The target is an archaeal histidine kinase, possibly a single domain of it.

Target sequence: MASRDEIADLLRLDDERFRARFPSVLDADEYDAGRATRLADGEPAPDDDFGDFDDLDNDRGGIGGRERALIRRIRVLDGSPLGITLTGPAYADNPLVYADRTFRELTGYALDELRGHNLRLLQGEATESEPVATLAAALSAWNRATVTLTNYRADGTTFRNRVSIVPVTDDGGTVVNWIGLQRAVE

Starting minibinder sequence: SKEREKEKRMREAERELQKLYRKAKAEPNPDPEKVAEAFGKIVQKELSLFSKEERREILRELVERFANILGFSQEQREKMEKQGEKEKKKL

Modelled complex:
């Protein structure tokens, strides 16, 4: 079973290296191999409820080819046991750019309900303050962090979410996005 | 467009602030006054396109965030605010 670090490192590769590596990193039950191969080859996924991909790479600053490539790689890994998100930039309050199917099923939110919002929308009265502060500190200092905290689904039920956040740099070494890796735990 | 240019300015400010943070963190005893001056120059340069009201709001958020991760005292935070509020004298 691939670790969180292995999945994050895989997603941060360029397209060529990602395509070569993902079949050797993931277990057969962690993704749909046929779908993943078609998406990695640039073919559309017939069962993907992803909106118009071109809207993610429009005239808005801060969204471009790099983020689009990241989203494509995340979509290749869809069906893994980890929910994968892309957020950023920090100066815009870390809005969600993309959430994979695993995350949407885990939380009960559609992509349109998530996009543009900070993922604190999953927090509520039962959410513990210490892990929230740990995430905030890591985001502010551009560091990785892994915490477990109580989150709320769209229907108001709670779950224990083990969350890893991993900074992603542009070509100049500046952190501009974050990969989120989430899994419900006991 | 003007909104697109503002986004570019925020991206450049973020890039420069990340460099400043890494430099300060790498030093065993960073000089808070020099850090505040460097912070102020970044804000003055990169956020000049913003209105005075927009700059003040952005500055408040940036000072809070960066003073916290640098472990600055309240006095040092105030120096960062003052440096960021200065009208540019050149450039």
């Amino acid at each position: 079973m691939a670790s969180r670090d292995e999945i994050a490192d895989l997603l941060r590769l360029d397209d060529e290296r990602f395509r070569a590596r993902f079949p050797s990193v993931l277990d057969a039950d962690e993704y749909d191999a046929g779908r993943a191969t078609r998406l990695a080859d640039g073919e559309p996924a017939p069962d993907d409820d992803f909106g118009d991909f071109d809207d993610l790479d429009n005239d808005r600053g801060g969204i471009g080819g790099r983020e689009r490539a990241l989203i494509r790689r995340i979509r290749v890994l869809d069906g893994s046991p980890l929910g994968i998100t892309l957020t950023g930039p920090a100066y815009a309050d870390n809005p969600l750019v993309y959430a994979d199917r695993t995350f949407r099923e885990l939380t009960g939110y559609a992509l349109d309900e998530l996009r543009g919002h900070n993922l604190r929308l999953l927090q509520g009265e039962a959410t513990e303050s210490e892990p929230v502060a740990t995430l905030a500190a890591a985001l502010s200092a551009w560091n990785r962090a892994t915490v477990t905290l109580t989150n709320y689904r769209a229907d108001g039920t709670t779950f224990r979410n083990r969350v890893s956040i991993v900074p992603v740099t542009d070509d100049g070494g500046t952190v501009v996005n974050w990969i989120g890796l989430q899994r419900a735990v006991e | 467009s003007k909104e697109r240019e503002k986004e570019k300015r925020m991206r450049e400010a973020e890039r420069e602030l990340q460099k400043l943070y890494r430099k300060a963190k790498a030093e065993p005893n960073p000089d808070p006054e020099k850090v505040a001056e460097a912070f102020g120059k970044i804000v003055q340069k990169e956020l000049s396109l913003f209105s005075k009201e927009e700059r003040r709001e952005i500055l408040r958020e940036l000072v809070e965030r960066f003073a916290n991760i640098l472990g600055f005292s309240q006095e040092q935070r105030e120096k960062m605010e003052k440096q960021g509020e200065k009208e540019k004298k050149k450039l």

All structures and effects described here are computational predictions, and none has been confirmed by experiment.

The first design carries N68K in helix 3 of the binder, where Asn68 makes no lasting contact with the target. Predicted binding is essentially unchanged. Lys68 also stays clear of the target, so its added charge probably has nothing to act on. The starting sequence remains the working design.

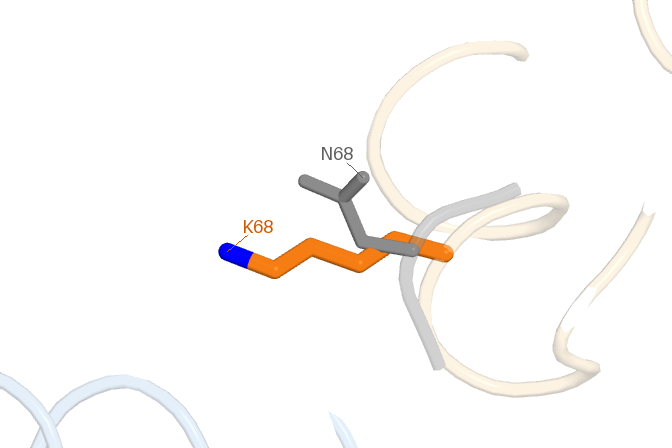
Close-up of N68K, with the old side chain gray and the new one orange; target residues, blue in these views, are here too distant to be drawn. Here and below, any dashes link polar atoms that lie close in one sampled model; a bond that most other predictions lack is treated as absent in the text.

In helix 1, R4K replaces an arginine that only grazes the target's Asp59. The calculation has no real preference between the two versions. Lys4 finds no regular partner, which suggests that the marginal contact was contributing little. Arg4 is retained.

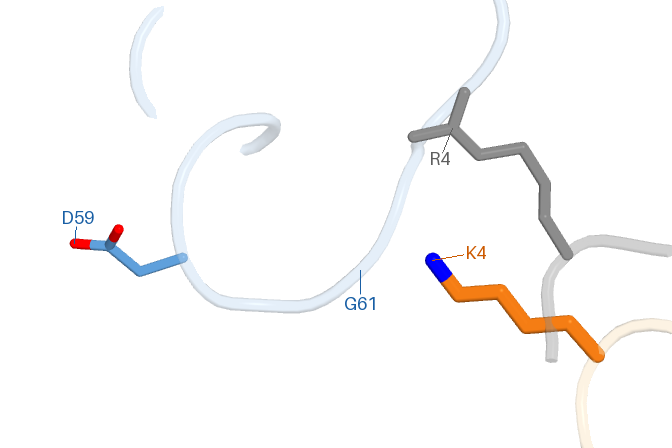
R4K beside target residues Asp59 and Gly61.

Q18T alters the middle of helix 1, where Gln18 lies against the target's Trp142, Thr174 and Val175 and forms a hydrogen bond to the Val175 backbone. This design is expected to be a much weaker binder and is set aside. It cannot be placed reliably on the target. Threonine is short and branched, and probably cannot reach the backbone group that the glutamine amide engages.

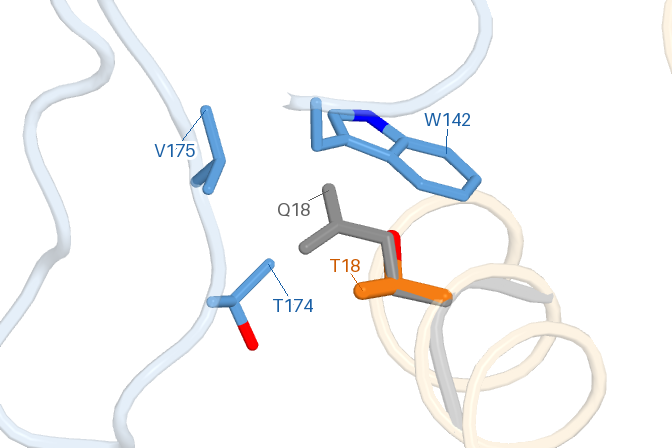
Q18T laid onto the earlier design's pose, with target residues Trp142, Thr174 and Val175.

R77K exchanges one positive residue for another in helix 4, at a position with no persistent target contact. The design performs on a par with the working design in silico. Lys77 likewise remains outside the interface, as might be expected of a conservative edit there, and it is not adopted.

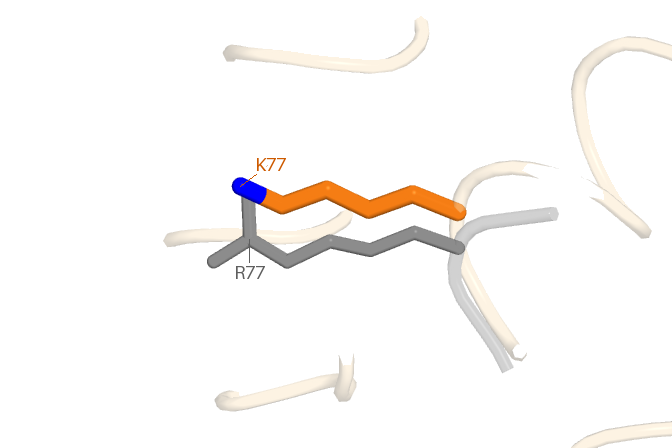
R77K, with no target residue near enough to be drawn.

The next edit is E14F in helix 1. Glu14 rests against the target's Tyr91 and hydrogen-bonds to its Trp142. The edit is predicted to impair binding, so the working design stands. No dependable bound arrangement emerges. Although a phenyl ring might seem a natural partner for two aromatic residues, it may be too bulky for the space beside them.

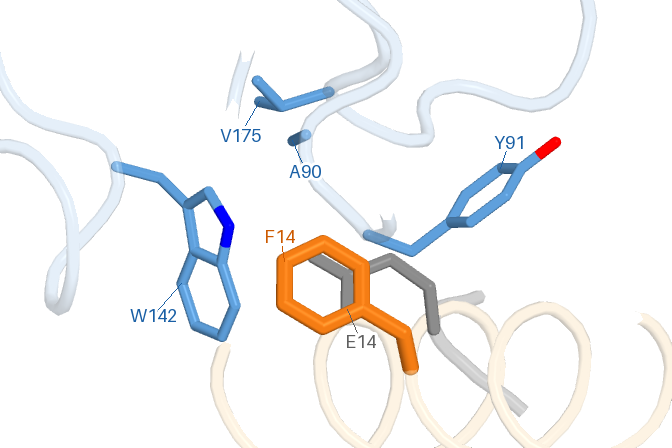
E14F among target residues Ala90, Tyr91, Trp142 and Val175.

R11K changes a helix 1 arginine that sits near another positive charge, the target's Arg66. The expected binding strength stays about the same. Lys11 leans against the target's Tyr91, but the edit preserves the positive charge and may do little to relieve any repulsion. It is not carried forward.

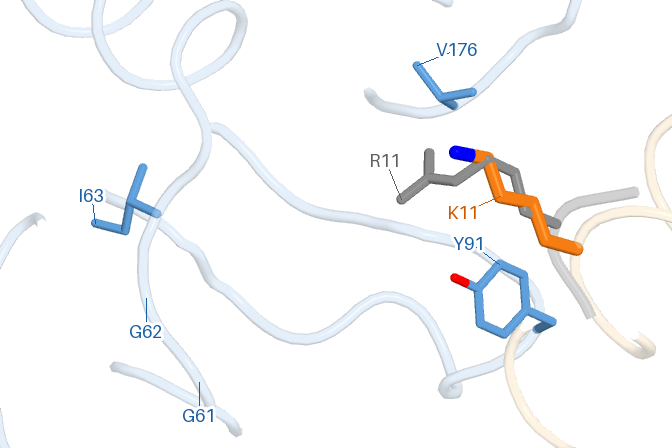
R11K with target residues Gly61, Gly62, Ile63, Tyr91 and Val176.

Near the end of helix 1, K25Q removes the charge of a lysine that has no consistent partner on the target. The calculation treats the edit as neutral. Gln25 acquires no partner either, so this charge seems to matter little to the interface, and Lys25 stays.

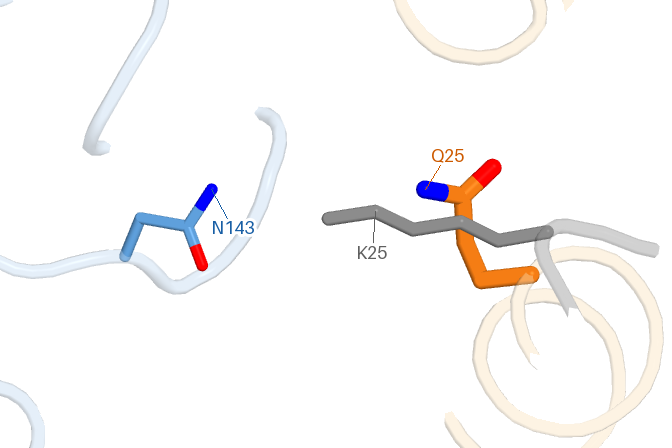
K25Q near target residue Asn143.

Y21P puts proline into helix 1 in place of a tyrosine that lies against the target's Trp142. The design is strongly disfavored by the calculation and is dropped. Its position on the target becomes uncertain. Proline both removes the aromatic contact and lacks the backbone NH needed for helical hydrogen bonding, and either effect could be responsible.

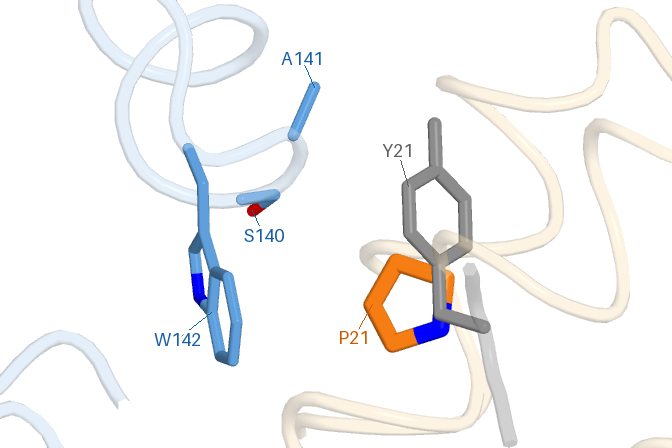
Y21P with target residues Ser140, Ala141 and Trp142.

Q18Y substitutes an aromatic side chain for the glutamine that touches the target's Trp142 and Thr174 and bonds to its Val175 backbone. In silico, this design underperforms the working design by a wide margin. No credible complex is obtained. Tyrosine can form hydrogen bonds, but its rigid ring probably holds the hydroxyl in an unsuitable place and may crowd the target loop. Gln18 is kept.

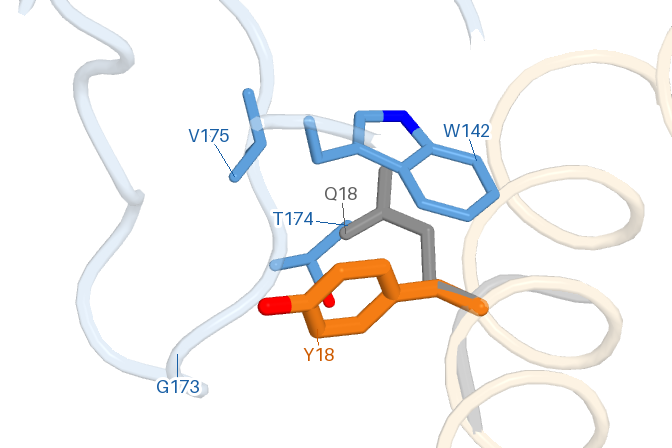
Q18Y superimposed on the earlier design's pose, with target residues Trp142, Gly173, Thr174 and Val175.

One helical turn along, R22Y replaces an arginine in only slight contact with the target's Gly173. The edit is predicted to impair binding severely and is discarded. The binder has no well-defined placement, a larger effect than the old contact explains. Possibly a flexible, polar side chain suits the edge of this loop better than a stiff ring.

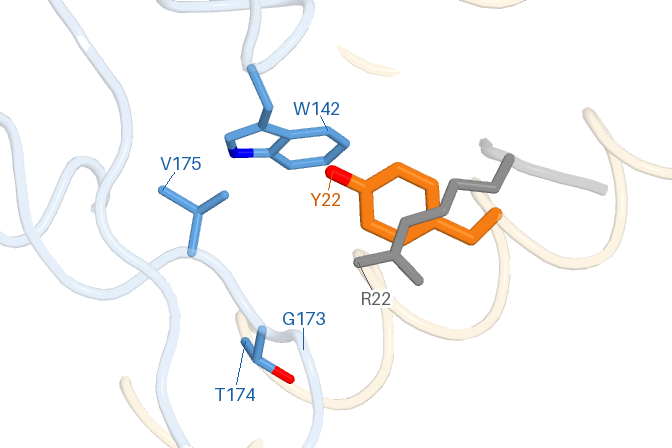
R22Y with target residues Trp142, Gly173, Thr174 and Val175.

E14D removes one methylene group from the glutamate that contacts the target's Tyr91 and hydrogen-bonds to its Trp142. This design is expected to be a stronger binder, and it becomes the working design. Asp14 keeps the Tyr91 contact but gives up the hydrogen bond, so that bond appears dispensable. The contacts alone do not explain the gain, though a shorter side chain may let the helix settle more comfortably against the target.

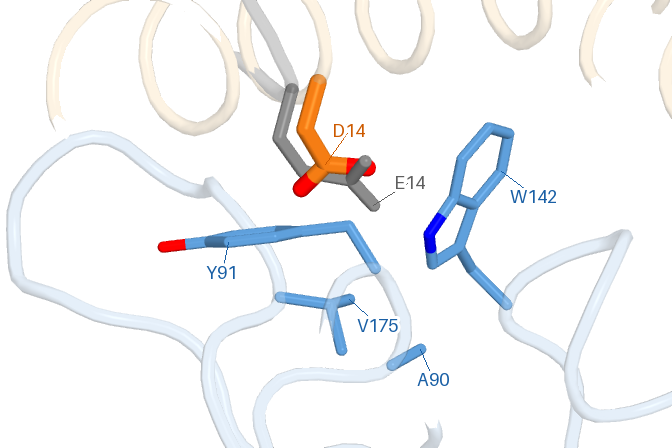
E14D among target residues Ala90, Tyr91, Trp142 and Val175.

With Asp14 in place, Q18K introduces a positive charge where Gln18 meets the target's Trp142, Thr174 and Val175. The calculation heavily disfavors the edit, leaving the working design as it is. No trustworthy binding geometry is found. Lysine has ample reach, but its charged amine is costly to remove from water and is probably a poor substitute for a neutral amide.

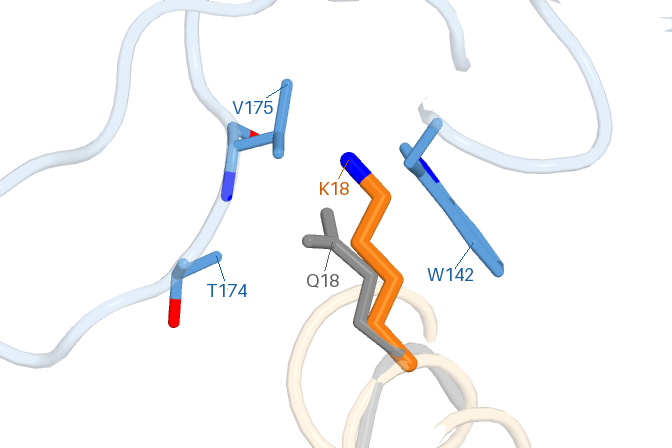
Q18K laid onto the earlier design's pose, beside target residues Trp142, Thr174 and Val175.

E33K reverses a charge in helix 2, where Glu33 has no sustained contact with the target. The design greatly outperforms the working design in silico and replaces it, so E14D+E33K is carried forward. Lys33 does not engage the target either, but the binder's Arg65 gains a hydrogen bond to the backbone of the target's Ser140. The effect therefore seems indirect. The edit may adjust how the helices sit together, or the added positive charge may complement a target rich in acidic residues; the contacts establish neither explanation.

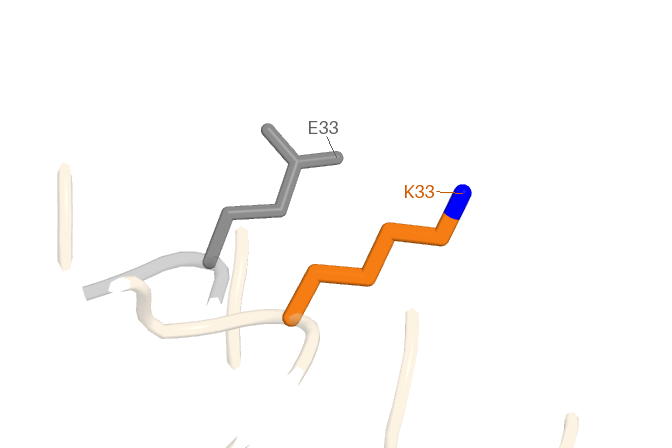
E33K, with no target residue close enough to appear.

D14W places the largest side chain where the small aspartate touches the target's Tyr91. The result is expected to be a far weaker binder, and Asp14 stays. Trp14 contacts the target's Ala90, Tyr91 and Trp142 and hydrogen-bonds to its Val175 backbone, yet the binder's Arg65 and Phe66 both lose contact with Trp142. As with phenylalanine, bulk is the likely problem: the local gains seem to come at the expense of the fit of helix 3.

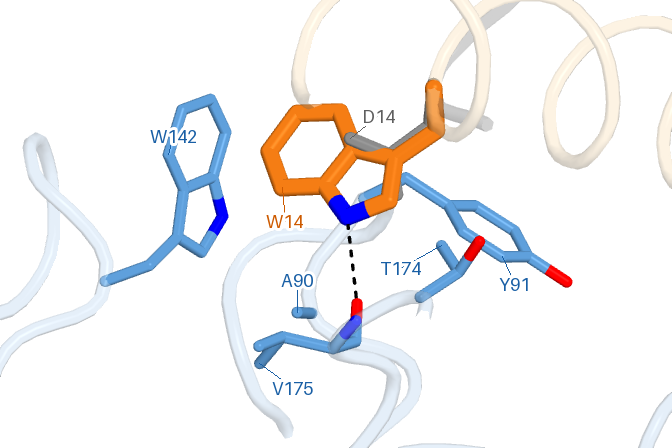
D14W with target residues Ala90, Tyr91, Trp142, Thr174 and Val175.

L17F enlarges a helix 1 leucine that just brushes the target's Trp142. Predicted binding hardly moves. Phe17 makes no stable target contact, suggesting that a larger hydrophobic group here does not extend the interface. The working design keeps Leu17.

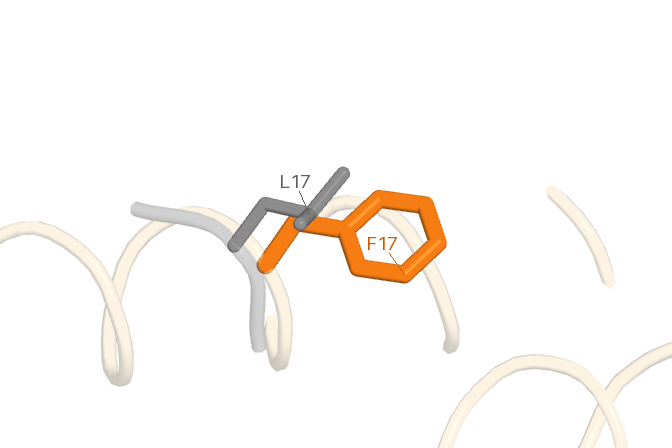
L17F, with no target residue within drawing range.

Q18M offers a flexible side chain of similar size in place of the glutamine that lies along the target's Trp142, Thr174 and Val175. The edit is predicted to impair binding sharply and is not kept. The complex no longer takes a convincing form. Methionine can fill a similar space but lacks the amide, which points to the hydrogen bond with the Val175 backbone as an important part of glutamine's role.

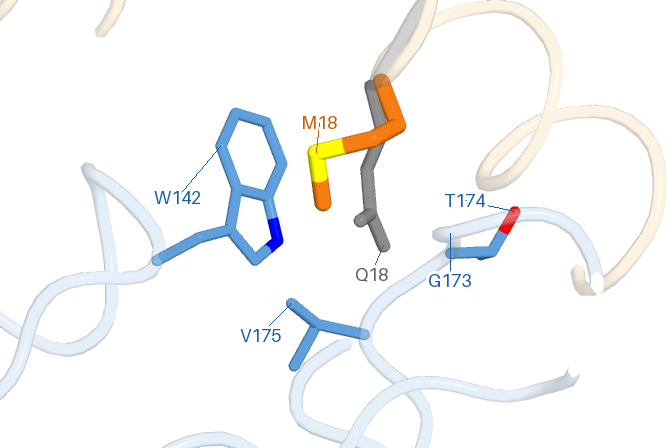
Q18M overlaid on the earlier design's pose, with target residues Trp142, Gly173, Thr174 and Val175.

In helix 3, R65I replaces the arginine that contacts the target's Ser140 and Trp142 and hydrogen-bonds to the Ser140 backbone. This design is disfavored by the calculation, so Arg65 remains. Ile65 only skims Ser140, and the binder's neighboring Phe66 loses its contact with Trp142. A short, nonpolar side chain cannot supply the hydrogen bond, which may help hold this helix against the target.

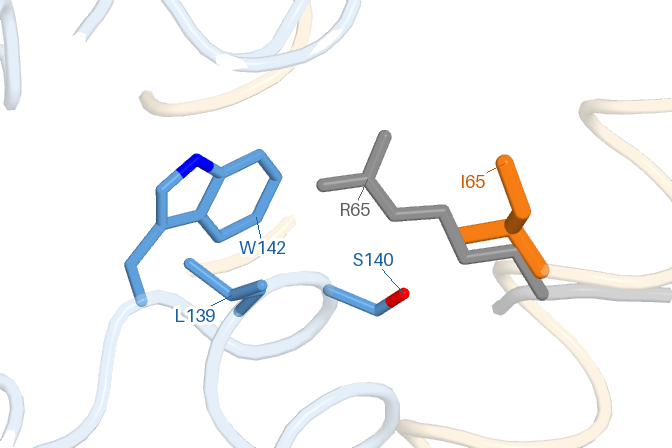
R65I with target residues Leu139, Ser140 and Trp142.

Q18A trims to a methyl group the side chain that spans the target's Trp142, Thr174 and Val175 and bonds to the Val175 backbone. The design underperforms drastically in silico and is set aside. The binder shifts on the target: Ala18 now touches the target's Tyr91, the binder's Met10 and Asp14 lose that contact, and its Arg15 leaves Thr174. Because alanine suits helices well, the likely cause is the loss of an anchor that keeps helix 1 in register.

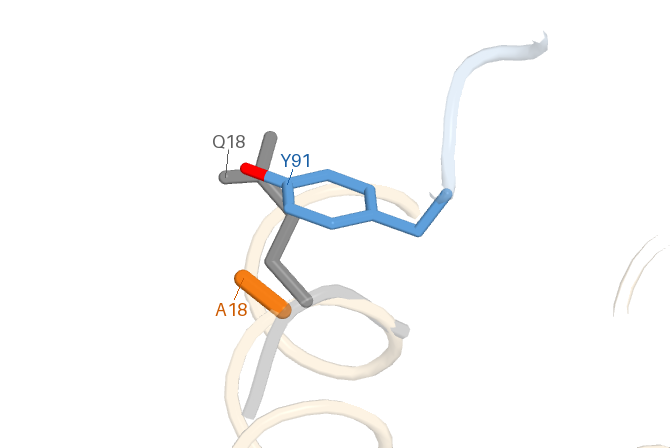
Q18A with the old binder laid onto the new pose, showing target residue Tyr91.

The best design overall is E14D+E33K, which is expected to be a much stronger binder than the starting sequence and has a confidently predicted interface.

Final sequence: SKEREKEKRMREADRELQKLYRKAKAEPNPDPKKVAEAFGKIVQKELSLFSKEERREILRELVERFANILGFSQEQREKMEKQGEKEKKKL

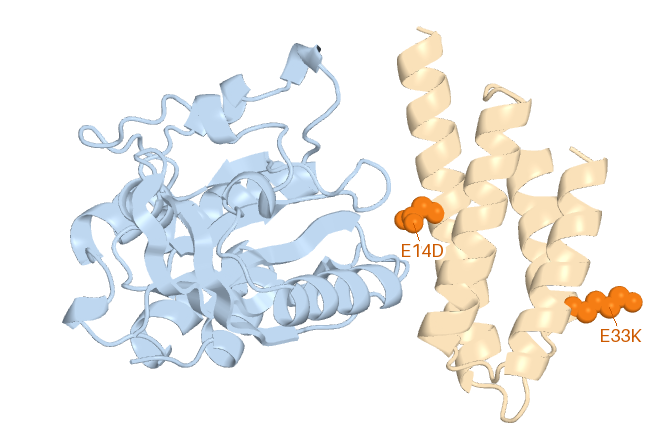
The whole final complex, with the target pale blue, the binder pale orange and the side chains changed by E14D+E33K as orange spheres.

The predictions favor a binder that lays helices 1 and 3 against the target's Tyr91, its Ser140 to Trp142 segment and its Gly173 to Val175 loop. The clearest preference is for glutamine at binder position 18, where it touches Trp142 and Thr174 and hydrogen-bonds to the Val175 backbone; threonine, tyrosine, lysine, methionine and alanine are all strongly disfavored. Position 14 does best with a short acidic side chain against the target's Tyr91, which the binder's Glu7, Met10 and Arg11 also contact. Position 65 favors a long hydrogen-bond donor, arginine, that reaches the target's Ser140 backbone, while the aromatic rings of the binder's Tyr21 and Phe66 meet Trp142. Along the target loop, the binder's Arg15 touches Thr174, and its Arg22 bonds to the Gly173 backbone in the final complex.

Away from the interface, the calculation strongly prefers lysine to glutamate at binder position 33, whereas the edits tried at positions 4, 17, 25, 68 and 77 make little difference. The predictions argue against aromatic bulk at positions 14 and 22, proline at 21, a short nonpolar residue at 65 and, most consistently, the replacement of Gln18.